Designing a minibinder against a phage tail lysozyme domain

How do you grip a surface that mixes long, charged side chains with very small ones? This site on a phage tail lysozyme domain-containing protein from Hyphomicrobiales is largely helical, with arginines and lysines set among alanines and a few acidic residues. Charged groups need partners when they leave water, while alanines offer little to hold.

The target sequence: MKLTTLGIFAAAIFLAGCSATDASGEKQKAYQIGAHKSGTVRFEKLSGYNSAQTRIANKITARFAAAGYGEPQQIAAVSVAIRESTLNPKAHNRGCNCYGLFQMNKSAGLGRGHSVSNLTKADYNISLILEEAERFPSFGAAKTVDQAINAFVRNVTRPANKPGVVKATIRTARKVEKSAD

The starting binder, 66 residues long: MATLEDFKRRYAATNKRPFSEAAFQAMLAAVALGSTPNPGQKRPPGMSIEEFAFEVFAEMQRKRER

Computed backbone of the complex, before any changes:
Amino acid sequence: MKLTTLGIFAAAIFLAGCSATDASGEKQKAYQIGAHKSGTVRFEKLSGYNSAQTRIANKITARFAAAGYGEPQQIAAVSVAIRESTLNPKAHNRGCNCYGLFQMNKSAGLGRGHSVSNLTKADYNISLILEEAERFPSFGAAKTVDQAINAFVRNVTRPANKPGVVKATIRTARKVEKSAD
Amino acid sequence: MATLEDFKRRYAATNKRPFSEAAFQAMLAAVALGSTPNPGQKRPPGMSIEEFAFEVFAEMQRKRER
Repeated sequence: MKLTTLGIFAAAIFLAGCSATDASGEKQKAYQIGAHKSGTVRFEKLSGYNSAQTRIANKITARFAAAGYGEPQQIAAVSVAIRESTLNPKAHNRGCNCYGLFQMNKSAGLGRGHSVSNLTKADYNISLILEEAERFPSFGAAKTVDQAINAFVRNVTRPANKPGVVKATIRTARKVEKSAD
Repeated sequence: MATLEDFKRRYAATNKRPFSEAAFQAMLAAVALGSTPNPGQKRPPGMSIEEFAFEVFAEMQRKRER
């Protein structure tokens, strides 16, 4: 891999997140973490939230991006998770028997058949919400954050007050967008 | 060390859906944060983050082909 070693220059850019240093006409350099600009929304600091919450937001955007979702859907998912749990994977709402990042309802909703232990793990909760979101093409088809929030709230999380939650979540998204790198 | 073209070739051998570099990069970012689609899944000792992310990504995409 002769030009992979030439990626030392790209490795320096790798730390800076740039992948524009293709030194070979045909051969690609070794794949480098952070050197390539991705379609993943990222937060260095989610304004008003601590580092653990920022890390959770970055997990959500990375997981949604890995599922093929664009920026509107990624921002929508973070904004909904802020509204549902304040990005706390251990959140519990006794009023509805709801757990975790997306407040899976164990009594009647997406939390049925899943243990509290699992629902309070970030990765598990994210996997469940992604599985449900895939059922609704209108979410993936959304071209704006507001459209993605509307589709996600109405079809995926389905709160009792859908119009009110959509409106509140859109307000949250405006702040989330300002924190995006 | 595998290149992006190596990953694309390997992906095409076992997957029907087109390779999305952006989605693969996102899986790599998720794995780097300790996040995976399968609860409790751990990177095997001696496997690079890039290889692990590729394996997880390719398998996730195969599940969606069914």

All structures and outcomes here are computed, and none has been checked by experiment. Each candidate is built on the current lead and compared with it. The starting binder is the first lead, and the model cannot place it reliably on the target.

What happens when the binder takes asparagine 15 to histidine, alanine 23 to arginine and alanine 29 to arginine together? Position 15 is in a loop and the others are in helix 2, all without established contacts.

Result: This candidate is predicted to bind much more tightly and becomes the current lead. Arg23 lies against the target's Ala66, Ala67 and Gly68, hydrogen bonding to the backbone of both alanines. Arg29 hydrogen bonds to the target's Asn58 and rests on Ala62 and, despite their like charges, Arg42. His15 makes no lasting contact. The arginines are the likeliest contributors, though the three substitutions cannot be separated here.

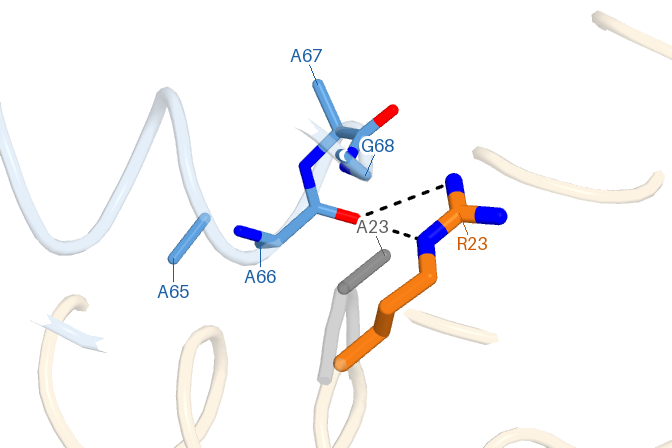
Alanine 23 to arginine beside the target's Ala65 to Gly68, with the old side chain in gray, the new one in orange and target residues in blue. Dashes in these pictures mark polar contacts in a single prediction; the text goes by what most predictions agree on, which may be fewer bonds.

What does glutamine 61 to glutamate do? This helix 3 residue only grazes the target's Ala66.

Result: The substitution is predicted to be harmless but no real help, so the lead stays. The binder shifts, its Met60 leaves Ala66, and the new charge finds no steady partner.

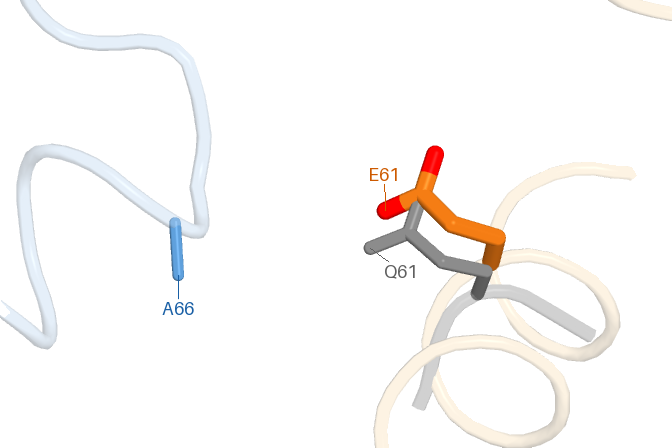
Glutamine 61 to glutamate near the target's Ala66.

How does leucine 33 to valine fare? In helix 2, Leu33 rests against the target's Asn58 and Lys59, and its backbone hydrogen bonds to Arg55.

Result: The candidate is far less likely to bind, by the model, which no longer finds a dependable placement. Valine is shorter and branches next to the backbone, so it probably loses leucine's reach and suits the helix less well.

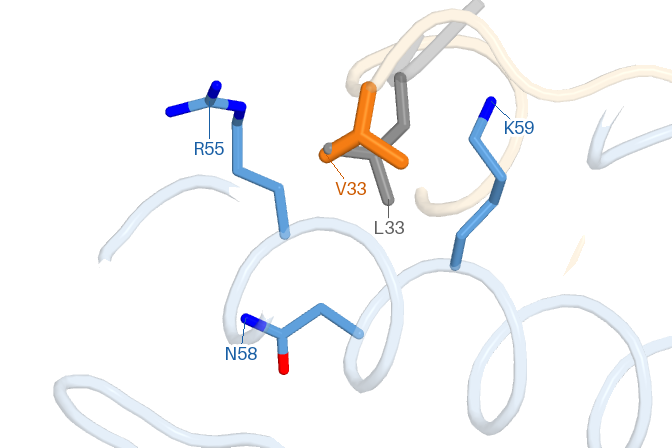
Leucine 33 to valine with the target's Arg55, Asn58 and Lys59.

What about alanine 2 to glutamine, in the binder's opening loop, where it has no regular contact with the target?

Result: The modelled interaction gets stronger, and this becomes the current lead. The binder shifts, but Gln2 also stays clear of the target, so contacts do not explain the gain.

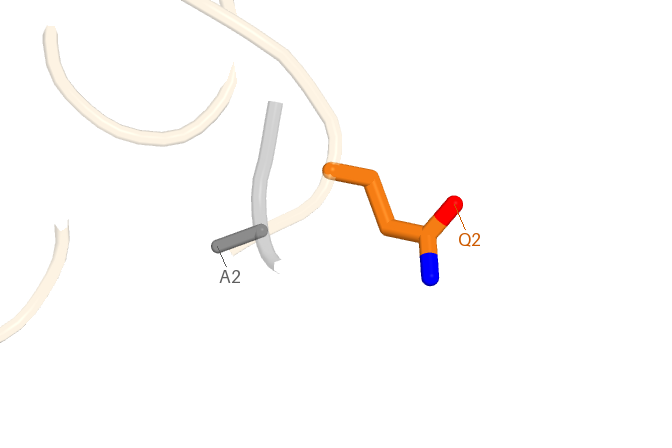
Alanine 2 to glutamine, with no target residue close enough to draw.

What comes of combining arginine 29 to histidine, leucine 33 to isoleucine and threonine 36 to aspartate? Arg29 and Leu33 meet the target on either side of Asn58, while the loop backbone at Thr36 hydrogen bonds to the target's Arg63 and Asp123.

Result: This candidate is inferior by the score and is dropped. His29 touches the target's Thr40, Arg42 and Ala62 but lacks the Asn58 bond, and Ile33 makes only glancing contact. Asp36 keeps the backbone bond to Asp123, now beside a like charge, and loses the one to Arg63. In the shifted pose, the binder's Arg23 also lets go of Ala66. The cost may be spread over several of these losses.

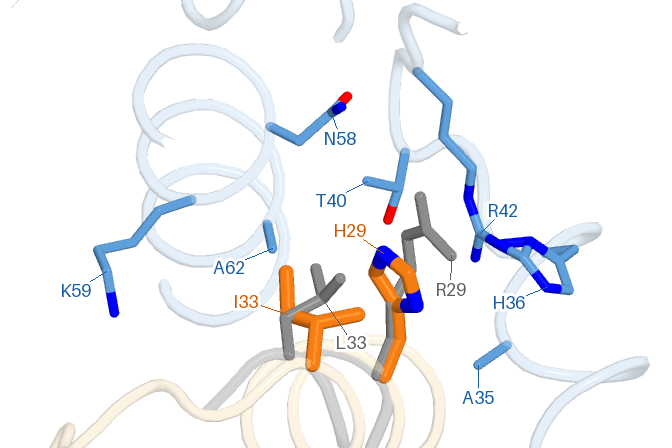
Arginine 29 to histidine and leucine 33 to isoleucine, overlaid near the target's Thr40, Arg42, Asn58, Lys59 and Ala62.

What is the effect of alanine 22 to glutamate, at a helix 2 position with no lasting target contact?

Result: The substitution is predicted to be very harmful. Glu22 does touch the target's Gly39 and hydrogen bond to its backbone, but the binder moves. The new bond may come at the expense of a better overall fit.

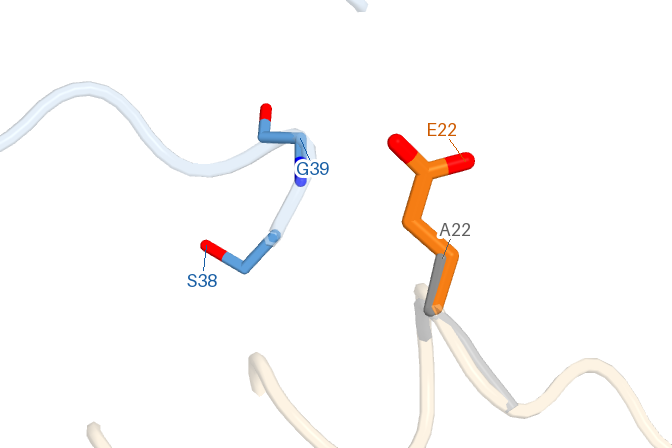
Alanine 22 to glutamate, overlaid near the target's Ser38 and Gly39.

How do arginine 29 to glutamate and leucine 33 to tyrosine work as a pair? Arg29 sits close to the target's Arg42 and bonds to Asn58, and Leu33 covers Asn58 and Lys59.

Result: The pair is predicted to bind far more weakly, with no reliable pose. An acid facing Arg42 looks attractive on paper, but any benefit may be outweighed by losing arginine's reach or by fitting a ring in leucine's place.

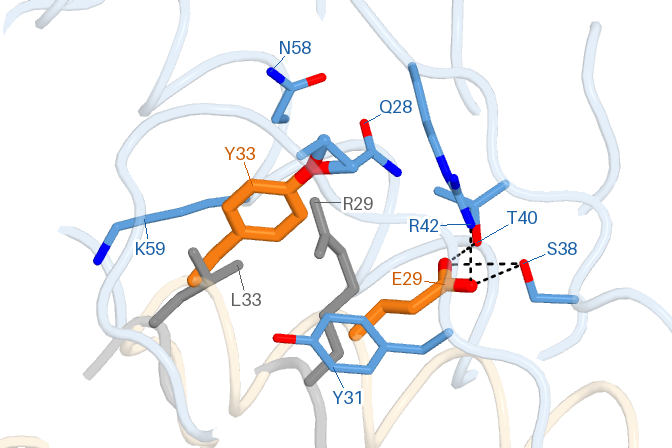
Arginine 29 to glutamate and leucine 33 to tyrosine, with target residues including Arg42, Asn58 and Lys59.

What follows from arginine 23 to glycine? Arg23 lies along the target's Ala66 to Gly68, hydrogen bonding to the backbone there.

Result: The modelled interaction gets much weaker, and the placement becomes uncertain. This lone substitution suggests that Arg23 is an anchor, since arginine can donate hydrogen bonds to backbone oxygens that small side chains leave accessible. Glycine may also loosen helix 2.

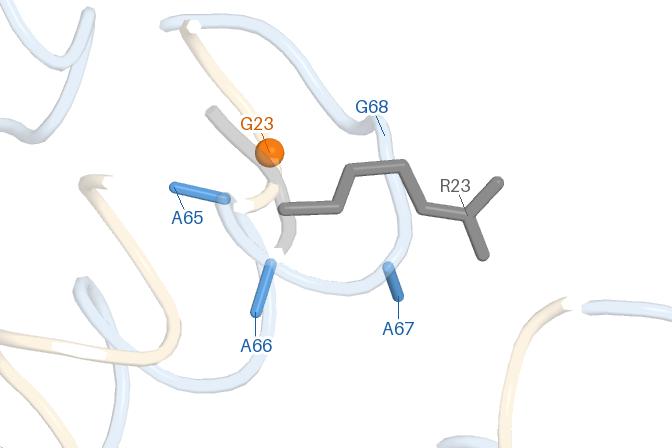
Arginine 23 to glycine beside the target's Ala65 to Gly68.

What does glutamine 61 to glutamate do now that the lead carries Gln2? Gln61 again just brushes the target's Ala66.

Result: This time it is predicted to be helpful, and the candidate becomes the current lead. Glu61 still only skims Ala66. Elsewhere, the binder's Ser35 gains a hydrogen bond to the target's Arg63, while Arg23 loses its packing against Ala67, Pro39 against Asp123 and Met60 against Ala66. Given the earlier neutral outcome, the benefit is probably indirect and dependent on context.

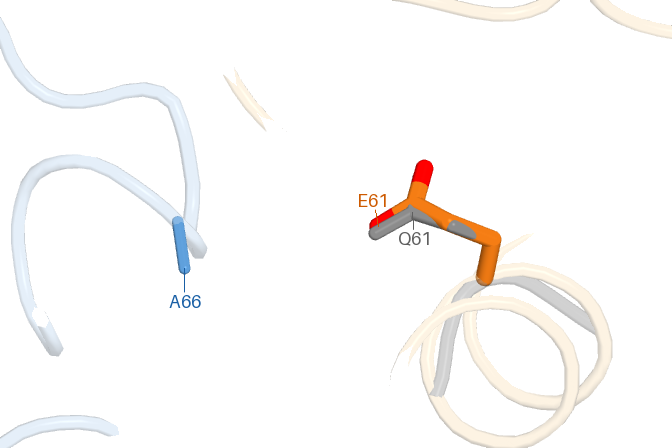
Glutamine 61 to glutamate, overlaid near the target's Ala66.

How about glutamine 25 to arginine? Gln25 is in helix 2 and has no persistent contact with the target.

Result: By the model, binding becomes much less likely, and no pose is trustworthy. There is no lost Gln25 contact to explain this, though extra positive charge may be unwelcome near such a basic site.

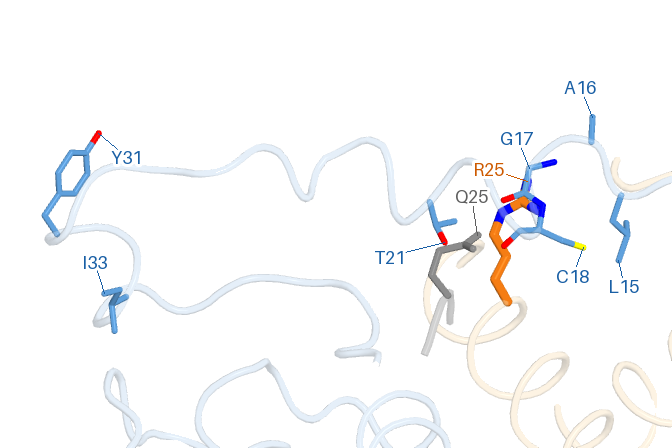
Glutamine 25 to arginine, with target residues including Leu15, Cys18, Tyr31 and Ile33.

What happens with tyrosine 11 to phenylalanine, which removes a hydroxyl from a helix 1 residue that does not engage the target?

Result: Predicted binding is about the same, and the lead is kept. Phe11 is also off the interface. The binder shifts and its Arg23 loses the bond to the target's Ala67 backbone, apparently at little cost.

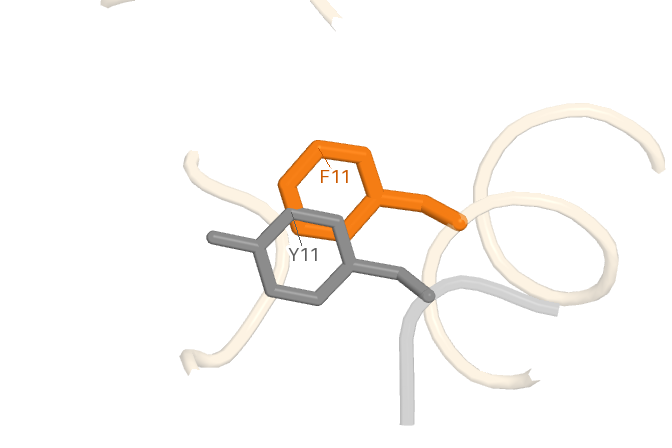
Tyrosine 11 to phenylalanine, with no target residue in drawing range.

What if glutamine 25 to arginine comes with alanine 32 to glutamate? Both are in helix 2, where Gln25 has no steady partner and Ala32 lightly touches the target's Arg55.

Result: The candidate is superior by the score and takes over as the current lead. Arg25 has no steady partner either, Glu32 only brushes Arg55, and the binder's Arg23 settles back against Ala67 as the pose shifts. Since Arg25 alone fared badly on the same lead, Glu32 makes the difference in this pairing. It may offset the added charge or favor the basic surface nearby, although no salt bridge appears.

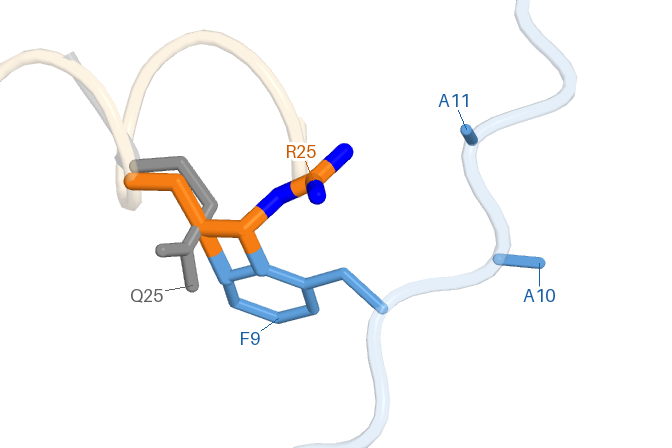
Glutamine 25 to arginine, overlaid near the target's Phe9, Ala10 and Ala11.

How does threonine 36 to tyrosine play out? The backbone of this loop residue hydrogen bonds to the target's Arg63 and Asp123.

Result: It is predicted to bind more weakly. The binder shifts and only the Asp123 bond survives, as in the candidate with aspartate here. Threonine may help hold the loop in a shape that reaches both partners.

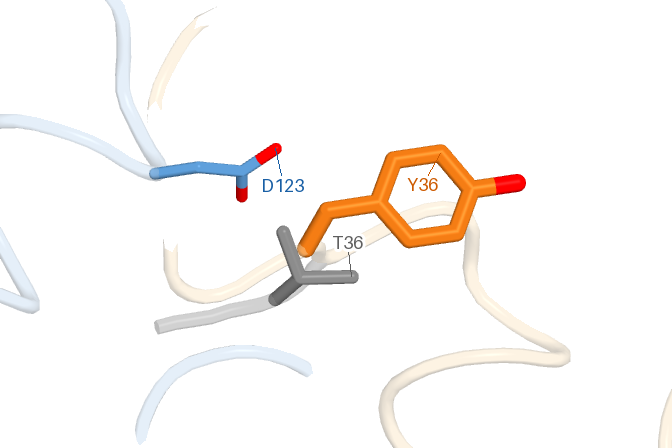
Threonine 36 to tyrosine, overlaid near the target's Asp123.

What do arginine 25 to tyrosine and alanine 30 to leucine do together? Arg25 has no regular target contact, while Ala30, also in helix 2, sits against the target's Ala62 and Arg63.

Result: The combination is predicted to be severely harmful and leaves the pose unresolved. Leucine may be too large for a spot where the helices approach closely, but Tyr25 could also contribute.

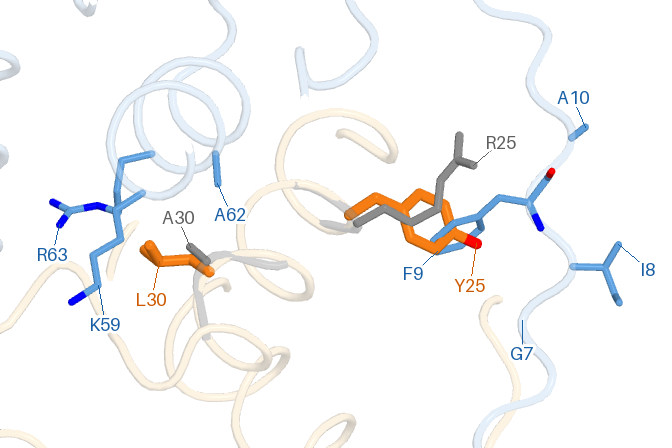
Arginine 25 to tyrosine and alanine 30 to leucine, overlaid with target residues including Phe9, Lys59, Ala62 and Arg63.

What about glutamate 21 to aspartate, arginine 29 to tyrosine and glycine 34 to histidine? Glu21 in helix 2 is off the interface, Arg29 meets the target's Arg42, Asn58 and Ala62, and Gly34 in the loop skims Arg55, Lys59 and Asp123.

Result: This candidate is far inferior by the score. Tyr29 keeps the Asn58 bond and adds contact with Thr40, His34 grazes Lys59 and Asp123, and Asp21 remains unengaged. The binder shifts, bringing its Met60 onto Ala66 but taking its Arg23 off Ala67 and its Ala30 off Ala62 and Arg63. The new rings may be prying the helices apart.

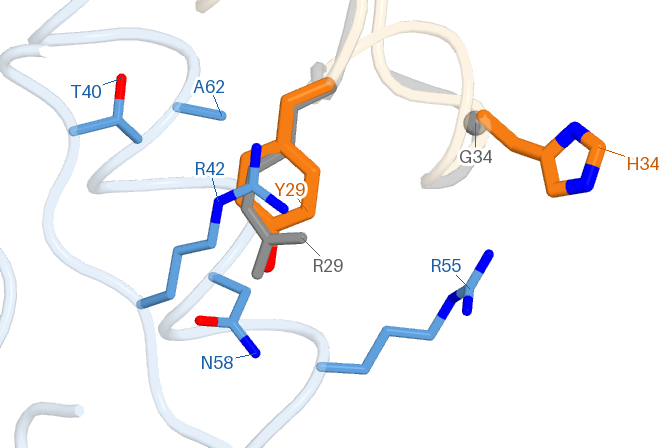
Arginine 29 to tyrosine and glycine 34 to histidine, overlaid near the target's Thr40, Arg42, Arg55, Asn58 and Ala62.

How do leucine 33 to glutamate and serine 35 to histidine fare? Leu33 lies on the target's Asn58 and Lys59, and the loop residue Ser35 touches Lys59 and hydrogen bonds to Arg63 and Asp123.

Result: The modelled interaction weakens sharply, and the binder has no convincing placement. Glutamate gives up a nonpolar surface, and histidine may not fit where serine's small hydroxyl does. Either could be responsible.

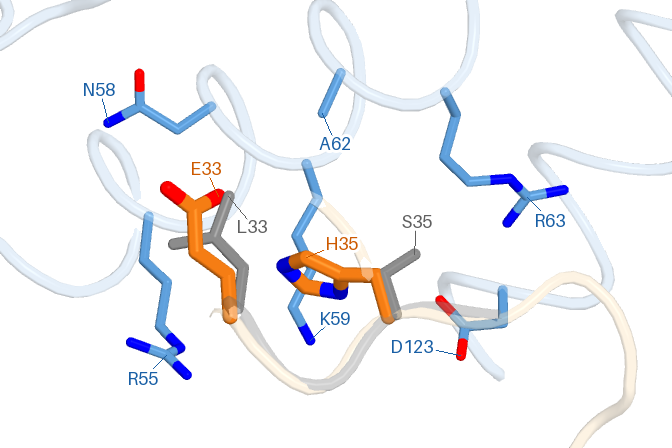
Leucine 33 to glutamate and serine 35 to histidine, overlaid with the target's Arg55, Asn58, Lys59, Arg63 and Asp123.

What comes of glutamine 2 to phenylalanine, alanine 30 to leucine and proline 39 to lysine? Gln2 is away from the target, Ala30 meets Ala62 and Arg63, and the loop residue Pro39 rests on the target's Asp123 and Tyr124.

Result: The candidate is much less likely to bind, by the model, and cannot be placed with confidence. Leu30 again accompanies a large loss, consistent with crowding, though Phe2 or the loss of proline's rigid ring may also matter.

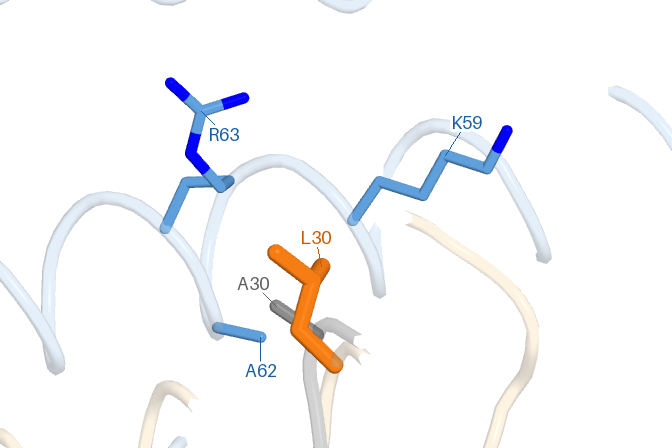
Alanine 30 to leucine, overlaid with the target's Lys59, Ala62 and Arg63.

What is the effect of methionine 1 to leucine, arginine 25 to tryptophan and leucine 33 to tryptophan? Met1 and Arg25 have no lasting target contacts, while Leu33 meets Asn58 and Lys59 and bonds through its backbone to Arg55.

Result: It is predicted to bind far more weakly. Leu1 reaches the target's Ala30, and Trp25 the target's Tyr31 and Gly34. Trp33 lies on Arg55 and Asn58 without the backbone bond or the Lys59 contact, and the binder's Arg29 loses its bond to Asn58. The bulky rings seem to gain contacts by displacing the binder from a better fit.

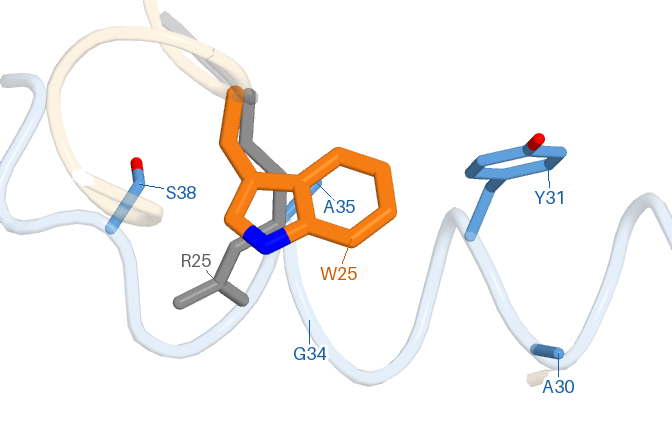
Arginine 25 to tryptophan, overlaid near the target's Ala30, Tyr31, Gly34, Ala35 and Ser38.

The best design overall is the lead that gained Arg25 and Glu32, and it also carries Gln2, His15, Arg23, Arg29 and Glu61. It has a confidently modelled interface and is predicted to bind far more tightly than the start.

Its sequence: MQTLEDFKRRYAATHKRPFSEARFRAMLRAVELGSTPNPGQKRPPGMSIEEFAFEVFAEMERKRER

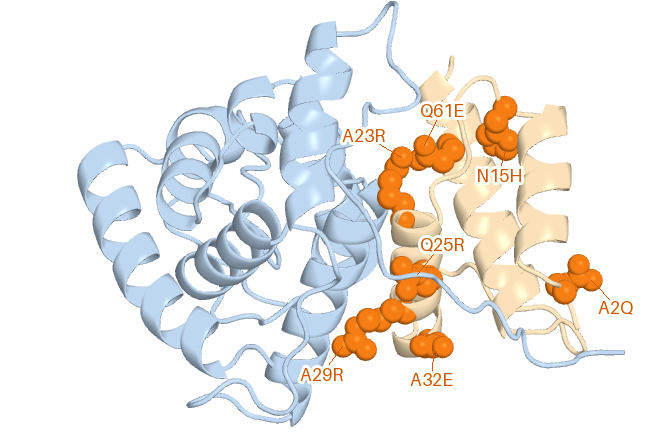
The final complex, with the target in pale blue, the binder in pale orange and side chains that differ from the start as orange spheres.

The predictions favor a binder that lays helix 2 closely along the target from Arg55 to Gly68. They favor arginine at binder position 23 to bond with the backbone of the target's Ala66, and leucine at 33 against Asn58 and Lys59. Single substitutions support both. Between them, the binder's Ala26 and Met27 cover Ala66, small Ala30 fits against Ala62 and Arg63, and Arg29 bonds to Asn58, although positions 29 and 30 were only varied alongside others.

In the following loop, the model favors compact residues: Ser35 and Thr36 bond to the target's Arg63 and Asp123, Pro37 bonds through its backbone to Ser127, and Pro39 rests on Asp123 and Tyr124. From helix 3, the binder's Arg64 adds a salt bridge to the target's Glu134.

The predictions argue against shortening the side chains at binder positions 23 and 33, putting glutamate at 22, or adding Arg25 without Glu32. They also disfavor bulky replacements from 29 through 36, even when these bring new contacts.